Scientist: The target is 2,4-dihydroxyhept-2-ene-1,7-dioic acid aldolase from Pseudomonadales.

Target sequence: MRPRRKPVQPRARRCASKEASLKASPEHGSEFLTLAANTTVVTENPSRLINRLCKHWGHKFPVRHDEREGEIQLGIGHCRLAVVEAGLEVSVAGESAEQLQQLQQVVADHLKRMASDEILDFSWRP

Starting minibinder: NSRERAERLLAELQRLFDPRFAKLSPEQRAEVERYMRELVRKADLSKEDREDLLYYISANMYDVEKYGYPGPLGKGAAAAQ

Structure prediction before any mutation:
């Protein structure tokens, strides 16, 4: 067992009276932890989508997967896939809103292209 | 069997999608893409294994054309536009 990090010291948000109050919410210290989004995608073959996505990235990033789940440690975040009753649950997490938006867009675009003649709907939620 | 042939072909395609591929011109990349797709179409593969390899090619072509190497989700990647 190897603890890898020292305790993160919270930094007091330092807000100028002007612009920083819109950009630097103190509760958004959690932006260094993760920002996450999830979607349930209706599909007839969630396992095949897991396999295709994980193989697409498996030589560039650490990946594990089986017929029911997949996990991809991407450079700008994390993606998890799981078979659920309605089809496929997709979860992405990143450190910033920009990274999260990129994860959402790229993961959805790849899955859509991998879905043969299915039309996939993505409705991202926190 | 088909799965073994598909895995060997995947390894070959992976070697073609290296950093030098991203430095080719768009026309040169299109020529390599046609070659890869022909290899997959001619191989003795099940329908499912062939489709998986064709989707692998399409996904990597999209990443190289839109984001470059190593793709849109590597460290330091900017948001796509």
């Amino acid at each position: 067992m190897r603890p890898r990090r020292k305790p993160v010291q919270p930094r007091a948000r330092r807000c100028a009276s002007k612009e920083a109050s819109l950009k630097a919410s103190p509760e958004h210290g959690s932006e260094f932890l993760t920002l996450a989004a999830n979607t349930t995608v209706v599909t007839e073959n969630p396992s095949r989508l897991i396999n295709r996505l994980c193989k697409h990235w498996g030589h560039k990033f650490p990946v594990r997967h089986d017929e029911r789940e997949g996990e991809i440690q991407l450079g700008i975040g994390h993606c998890r896939l799981a078979v659920v009753e309605a089809g496929l649950e997709v979860s992405v997490a990143g450190e910033s809103a920009e990274q999260l938006q990129q994860l959402q867009q790229v993961v959805a675009d790849h899955l859509k292209r991998m879905a043969s003649d299915e039309i996939l709907d993505f409705s991202w939620r926190p | 069997n088909s799965r073994e042939r598909a895995e060997r072909l995947l390894a070959e395609l992976q070697r073609l999608f290296d950093p030098r591929f991203a430095k080719l011109s768009p026309e040169q990349r299109a020529e390599v893409e046609r070659y890869m797709r022909e290899l997959v179409r001619k191989a003795d593969l099940s329908k499912e294994d062939r489709e998986d390899l064709l989707y692998y090619i399409s996904a990597n072509m999209y990443d190289v054309e839109k984001y470059g190497y190593p793709g849109p989700l590597g460290k330091g990647a900017a948001a796509a536009q």

Colleague: All structures and binding effects here are computed, not measured.

Scientist: Does the binder bind better with asparagine 60 to glutamine?

Colleague: Yes, it is predicted to bind better. Binder Asn60 hydrogen-bonds to target His56. Glutamine, one methylene longer, keeps that bond and also reaches the target's His56 backbone and Lys60, which plausibly explains the gain. This variant becomes the parent sequence.

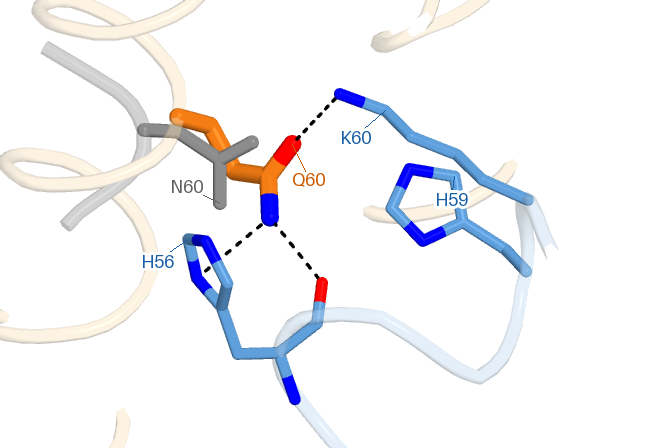
Binder asparagine 60 (gray) to glutamine (orange), with target His56, His59 and Lys60 (blue). Each close-up shows one of several predicted models, with close polar atoms joined by dashes; some don't hold up in repeat predictions, and the text doesn't count them.

Scientist: How does glutamine 60 to lysine compare with the parent sequence?

Colleague: It probably matches it in predicted binding. The pose shifts and the bonds to the target's His56 and Lys60 side chains go, but lysine still reaches the His56 backbone. That may be the bond that matters. The binder keeps Gln60.

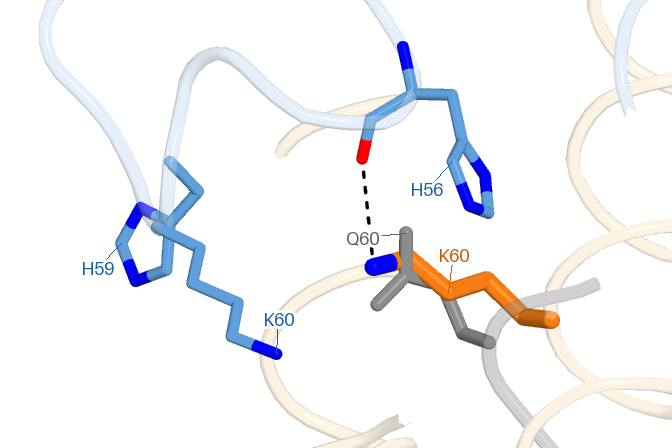
Binder glutamine 60 to lysine, with target His56, His59 and Lys60.

Scientist: Does glutamate 7 to aspartate make the association less stable?

Colleague: No, modelled stability is about the same. Either acid on the binder's first helix forms a salt bridge with target Lys55, so length seems unimportant here. Glu7 stays.

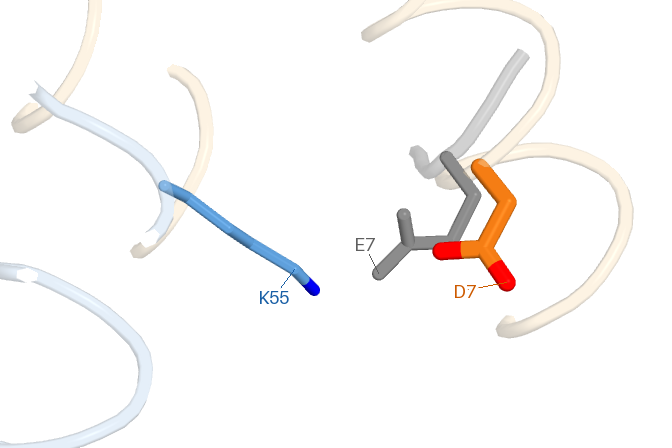
Binder glutamate 7 to aspartate, with target Lys55.

Scientist: Suppose I claim that glutamine 60 to leucine with lysine 75 to arginine makes a better binder. Do you agree?

Colleague: I disagree; predicted binding is worse. Leucine's side chain cannot hydrogen-bond to target His56 or Lys60, and the pose moves. Binder loop position 75 only grazes the target with either residue. I suspect the leucine, though the substitutions are not separated. Neither is kept.

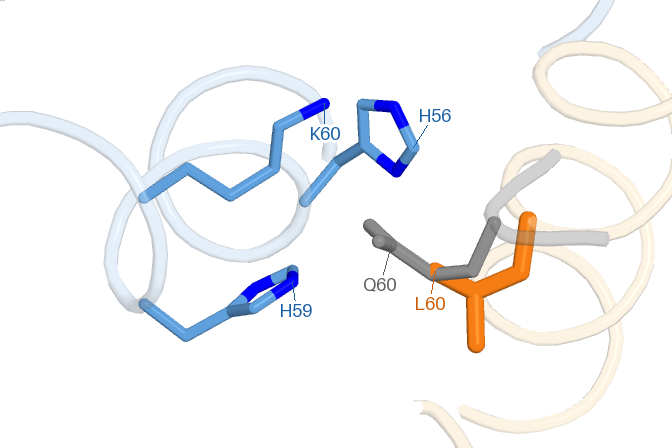
Binder glutamine 60 to leucine, with target His56, His59 and Lys60.

Scientist: Should I expect aspartate 52 to tyrosine with glycine 76 to phenylalanine to leave binding intact, or change it?

Colleague: Expect a large change for the worse. Binder Asp52, on the fourth helix, forms salt bridges with target Arg48 and Arg52, which tyrosine cannot replace. Binder Gly76, in a loop, only brushes target Ile76. The variant cannot be placed reliably, so its contacts cannot tell us which substitution is responsible.

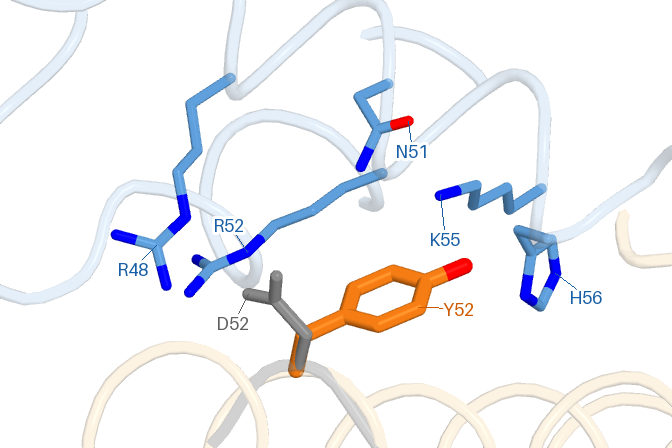
Binder aspartate 52 to tyrosine, overlaid on the parent pose, with target Arg48, Asn51, Arg52, Lys55 and His56.

Scientist: Is phenylalanine 17 to arginine likely to make the binder stickier?

Colleague: No, it is predicted to be less sticky. The backbone of binder loop residue Phe17 hydrogen-bonds to target His59. Arginine bonds to target His56 instead, the pose shifts, and binder Gln60 loses its hydrogen bonds. The arginine appears to compete for a partner already in use.

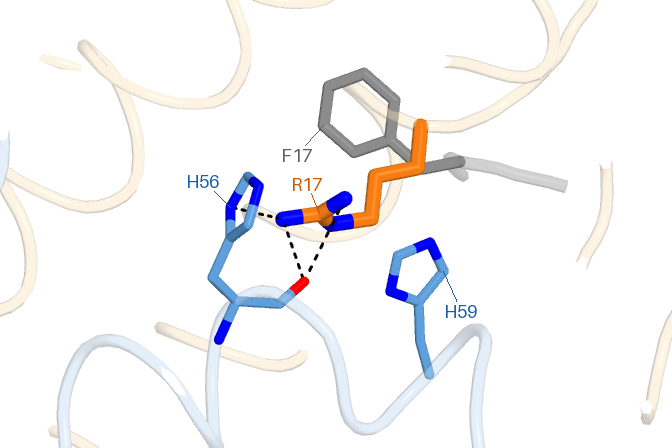
Binder phenylalanine 17 to arginine, with target His56 and His59.

Scientist: Does the binder bind better with alanine 59 to valine?

Colleague: Yes, far better in the prediction. Binder Ala59, on the fourth helix, scarcely reaches target His56, whereas valine nestles against target His56, His110 and Met114. Its branched, nonpolar side chain probably fills space that alanine leaves empty. Val59 joins Gln60 in the parent sequence.

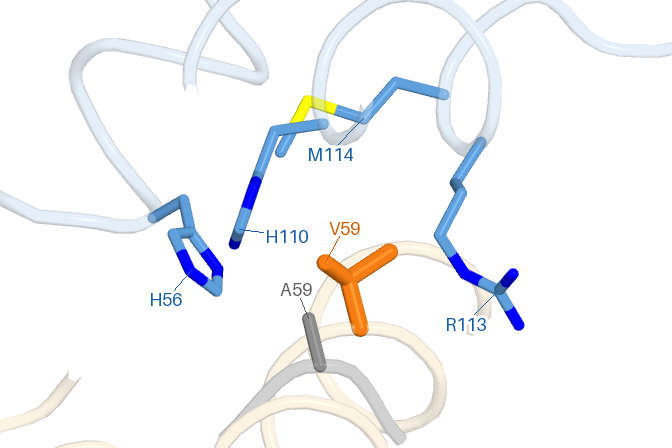
Binder alanine 59 to valine, with target His56, His110, Arg113 and Met114.

Scientist: How does glutamate 51 to valine with tyrosine 67 to glutamine compare with that parent?

Colleague: It is predicted to underperform by a wide margin, and no dependable pose emerges. In the parent, binder Glu51 pairs with target Arg48 and Arg52, while binder Tyr67, further along the same helix, lightly touches target Val106, Asp109 and His110. Losing the charge is a plausible cause, but this pair does not isolate it.

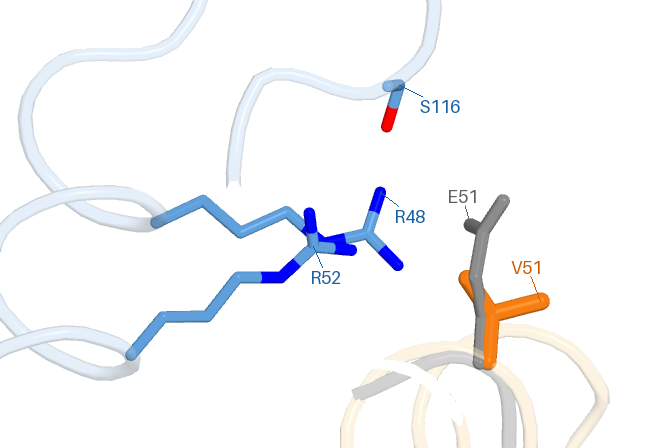
Binder glutamate 51 to valine, overlaid on the parent pose, with target Arg48, Arg52 and Ser116.

Scientist: Does glutamate 48 to isoleucine make the association less stable?

Colleague: Yes, the computed association is far less stable. Binder Glu48, also on the fourth helix, rests against target Arg48 and hydrogen-bonds to it through its own backbone. The variant has no trustworthy pose, so I can only infer that a nonpolar side chain suits this positively charged patch poorly.

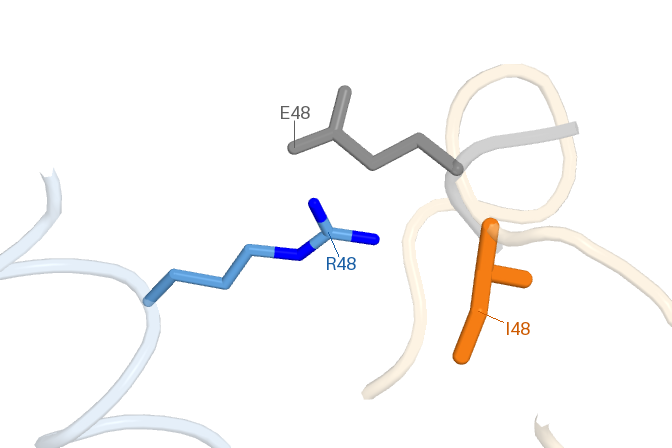
Binder glutamate 48 to isoleucine, overlaid on the parent pose, with target Arg48.

Scientist: Would you agree that aspartate 52 to tyrosine alone makes a better binder?

Colleague: No, it is predicted to bind far worse. Tyrosine still lies against target Arg52, but the aspartate's salt bridges vanish, and binder Glu48 and Glu51 lose contacts with target Arg48. Binder Asp52 seems to hold this whole acidic cluster in place.

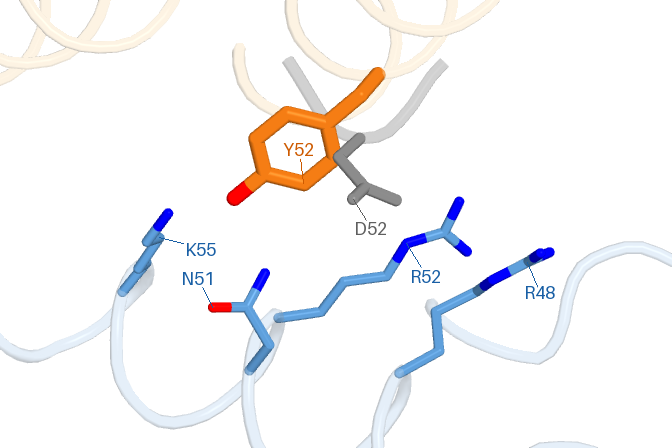
Binder aspartate 52 to tyrosine, with target Arg48, Asn51, Arg52 and Lys55.

Scientist: Should I expect glutamine 60 to asparagine to preserve binding, or change it?

Colleague: Expect it to become far worse. The shorter amide still bonds to the side chain of target His56 but no longer to its backbone. Reach appears to matter even with binder Val59 present, so Gln60 stays.

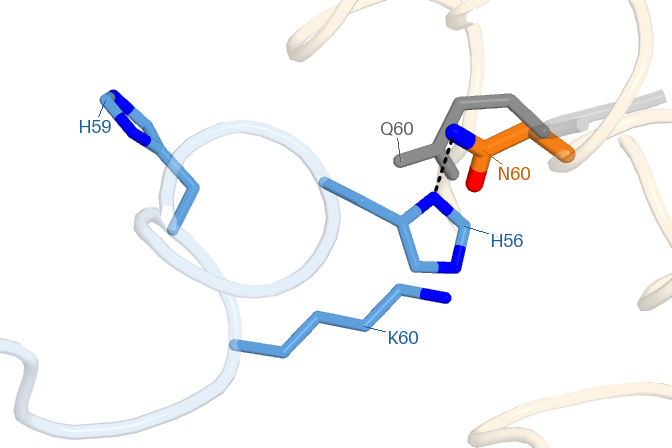
Binder glutamine 60 to asparagine, with target His56, His59 and Lys60.

Scientist: Is glutamate 48 to aspartate with leucine 73 to alanine likely to make the binder stickier?

Colleague: Yes, it is predicted to be stickier. Binder Asp48 keeps the contacts with target Arg48 and adds a salt bridge. In the binder's loop, Ala73 gives up leucine's packing against target Ile76, Gln102, Leu103 and Val106, keeps Trp57 and Leu74, and gains Phe61. Its backbone still pairs with that of target Gly75 and Ile76. The gain could reflect the charge pairing, the loop's fit or both. Both substitutions enter the parent sequence.

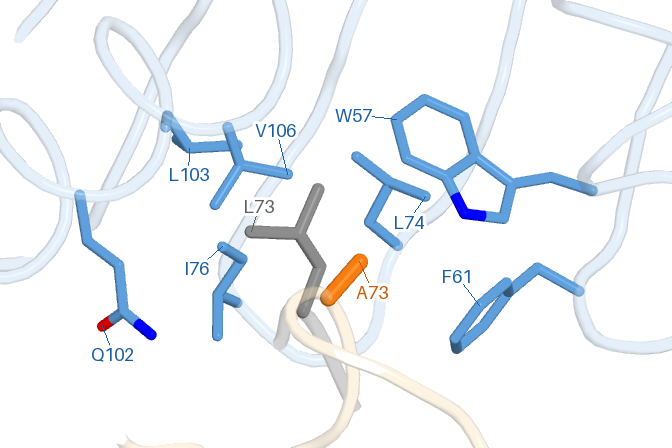
Binder leucine 73 to alanine, with target Trp57, Phe61, Leu74, Ile76, Gln102, Leu103 and Val106.

Scientist: Does the binder bind better with aspartate 52 to glycine?

Colleague: No, modelled binding is far worse. Glycine loses the salt bridges and hardly meets target Arg52, while binder Asp48 and Glu51 lose contacts with target Arg48. Since tiny glycine and bulky tyrosine both fare badly, the missing charge is the likely common cause.

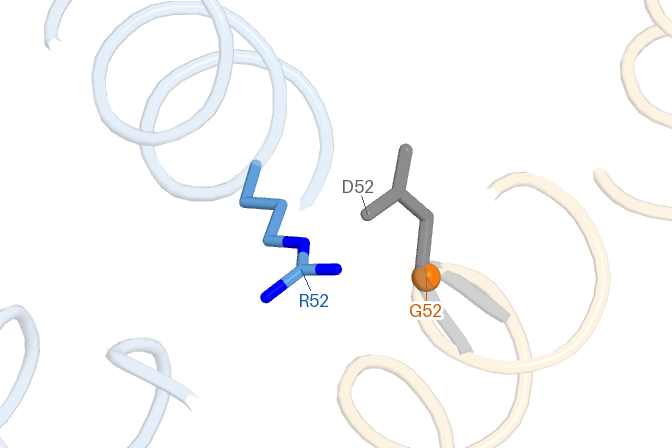
Binder aspartate 52 to glycine, with the parent overlaid on the variant's pose beside target Arg52.

Scientist: How does leucine 10 to valine compare with the parent sequence?

Colleague: It probably matches it, going by the prediction. Both side chains lean on target Lys55 from the binder's first helix, so the smaller one seems sufficient. Leu10 stays.

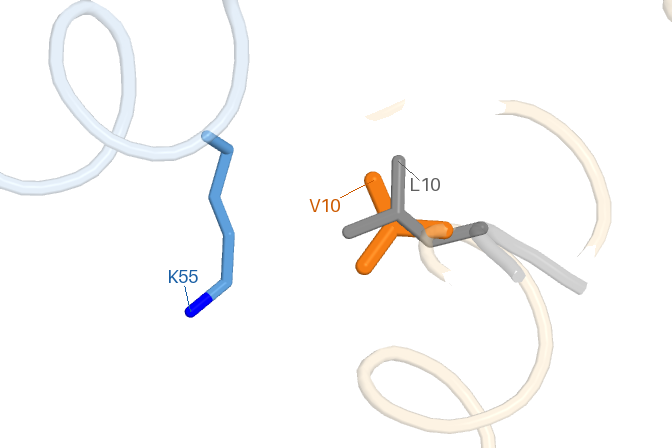
Binder leucine 10 to valine, with target Lys55.

Scientist: Does alanine 77 to proline destabilize the association?

Colleague: No, predicted stability is about the same. This binder loop position skims target Gln102 as alanine and target Gln99 as proline, so it probably contributes little either way. Ala77 stays.

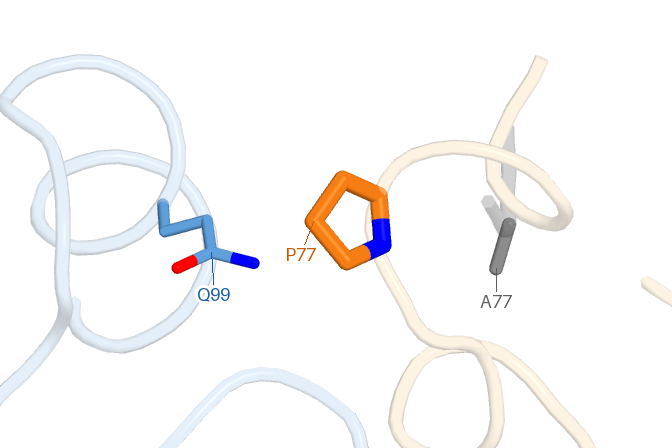
Binder alanine 77 to proline, with the parent overlaid on the variant's pose beside target Gln99.

Scientist: Say I claim that aspartate 52 to tryptophan with proline 70 to glutamine improves the binder. Agree or disagree?

Colleague: Disagree; it is predicted to bind far worse. It removes both the acid that pairs with target Arg48 and Arg52 and the loop proline that sits against target Phe61. The other variants at binder position 52 suggest that losing the acid could suffice, but the pose is too uncertain to apportion the damage.

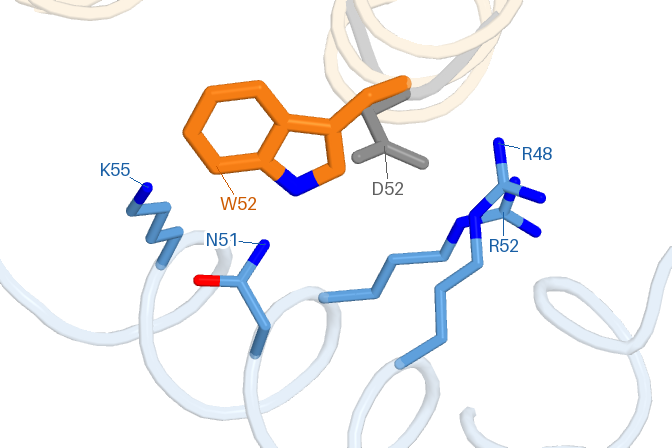
Binder aspartate 52 to tryptophan, overlaid on the parent pose, with target Arg48, Asn51, Arg52 and Lys55.

Scientist: Should I expect proline 72 to phenylalanine to leave binding intact, or change it?

Colleague: Expect a change for the worse. Binder Pro72 lies against target Val106 and His110. Phenylalanine keeps Val106 and reaches target Trp57, Phe61, Leu74 and Ile76, but binder Ala73 loses its hold on Trp57 and Phe61. The large ring seems to gain its contacts at its neighbor's expense.

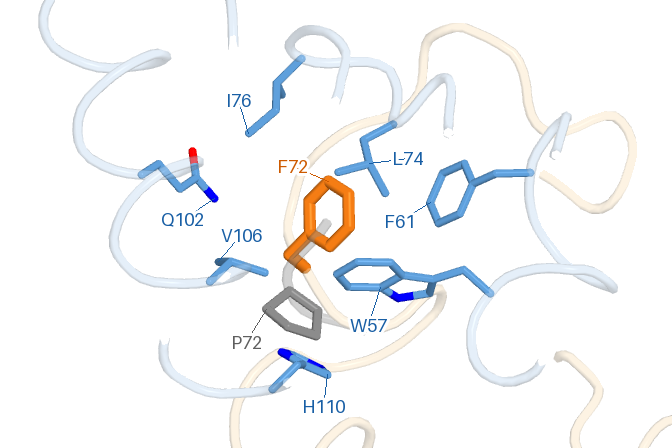
Binder proline 72 to phenylalanine, with target Trp57, Phe61, Leu74, Ile76, Gln102, Val106 and His110.

Scientist: Is proline 70 to isoleucine likely to make the binder stickier?

Colleague: No, it is predicted to be far less sticky. Isoleucine loses proline's contact with target Phe61 and only grazes target Lys60. The pose shifts, and binder Pro72 and Ala73 lose packing too. Proline's rigid ring may set the shape of the whole loop.

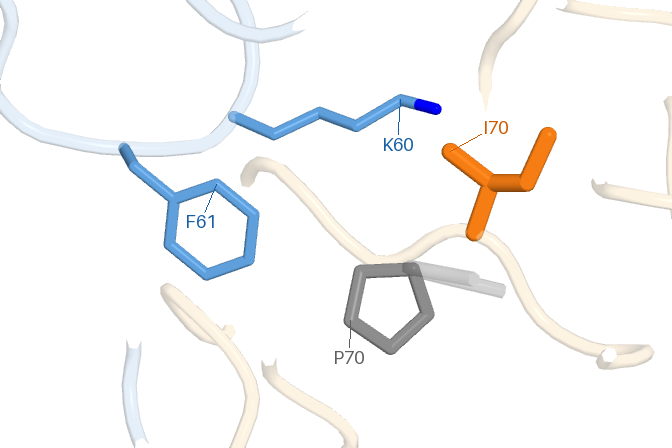
Binder proline 70 to isoleucine, with target Lys60 and Phe61.

Scientist: Which design ranks best overall?

Colleague: The one combining glutamate 48 to aspartate, alanine 59 to valine, asparagine 60 to glutamine and leucine 73 to alanine. It is predicted to bind far better than the start, with a confidently modelled interface.

Its sequence: NSRERAERLLAELQRLFDPRFAKLSPEQRAEVERYMRELVRKADLSKDDREDLLYYISVQMYDVEKYGYPGPAGKGAAAAQ

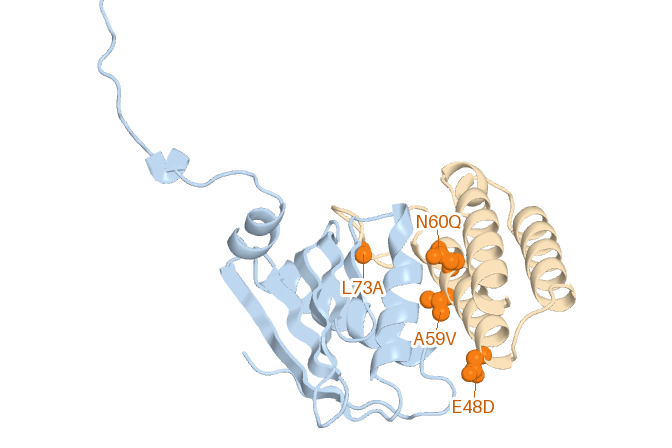
The final complex, with the target pale blue, the binder pale orange and side chains that differ from the start as orange spheres.

Scientist: What does this target want from a binder?

Colleague: The predictions favor acids at binder positions 48, 51 and 52, facing target Arg48 and Arg52, with the clearest evidence for Asp52. Further along that helix, they favor a compact nonpolar valine at 59, against target His56, His110 and Met114, and a hydrogen-bond donor at 60 long enough to reach the target's His56 backbone.

In the binder's loop, they favor prolines at 70 and 72, against target Phe61, Val106 and His110. Binder Ala73 fits beside them, although it is only seen together with Asp48. Binder positions 7 and 10 tolerate conservative substitutions, and 77 accepts proline.

The predictions argue against removing charge from the acidic cluster, replacing the prolines at 70 and 72, or adding large side chains at 17 or 72 that take over a neighbor's contacts.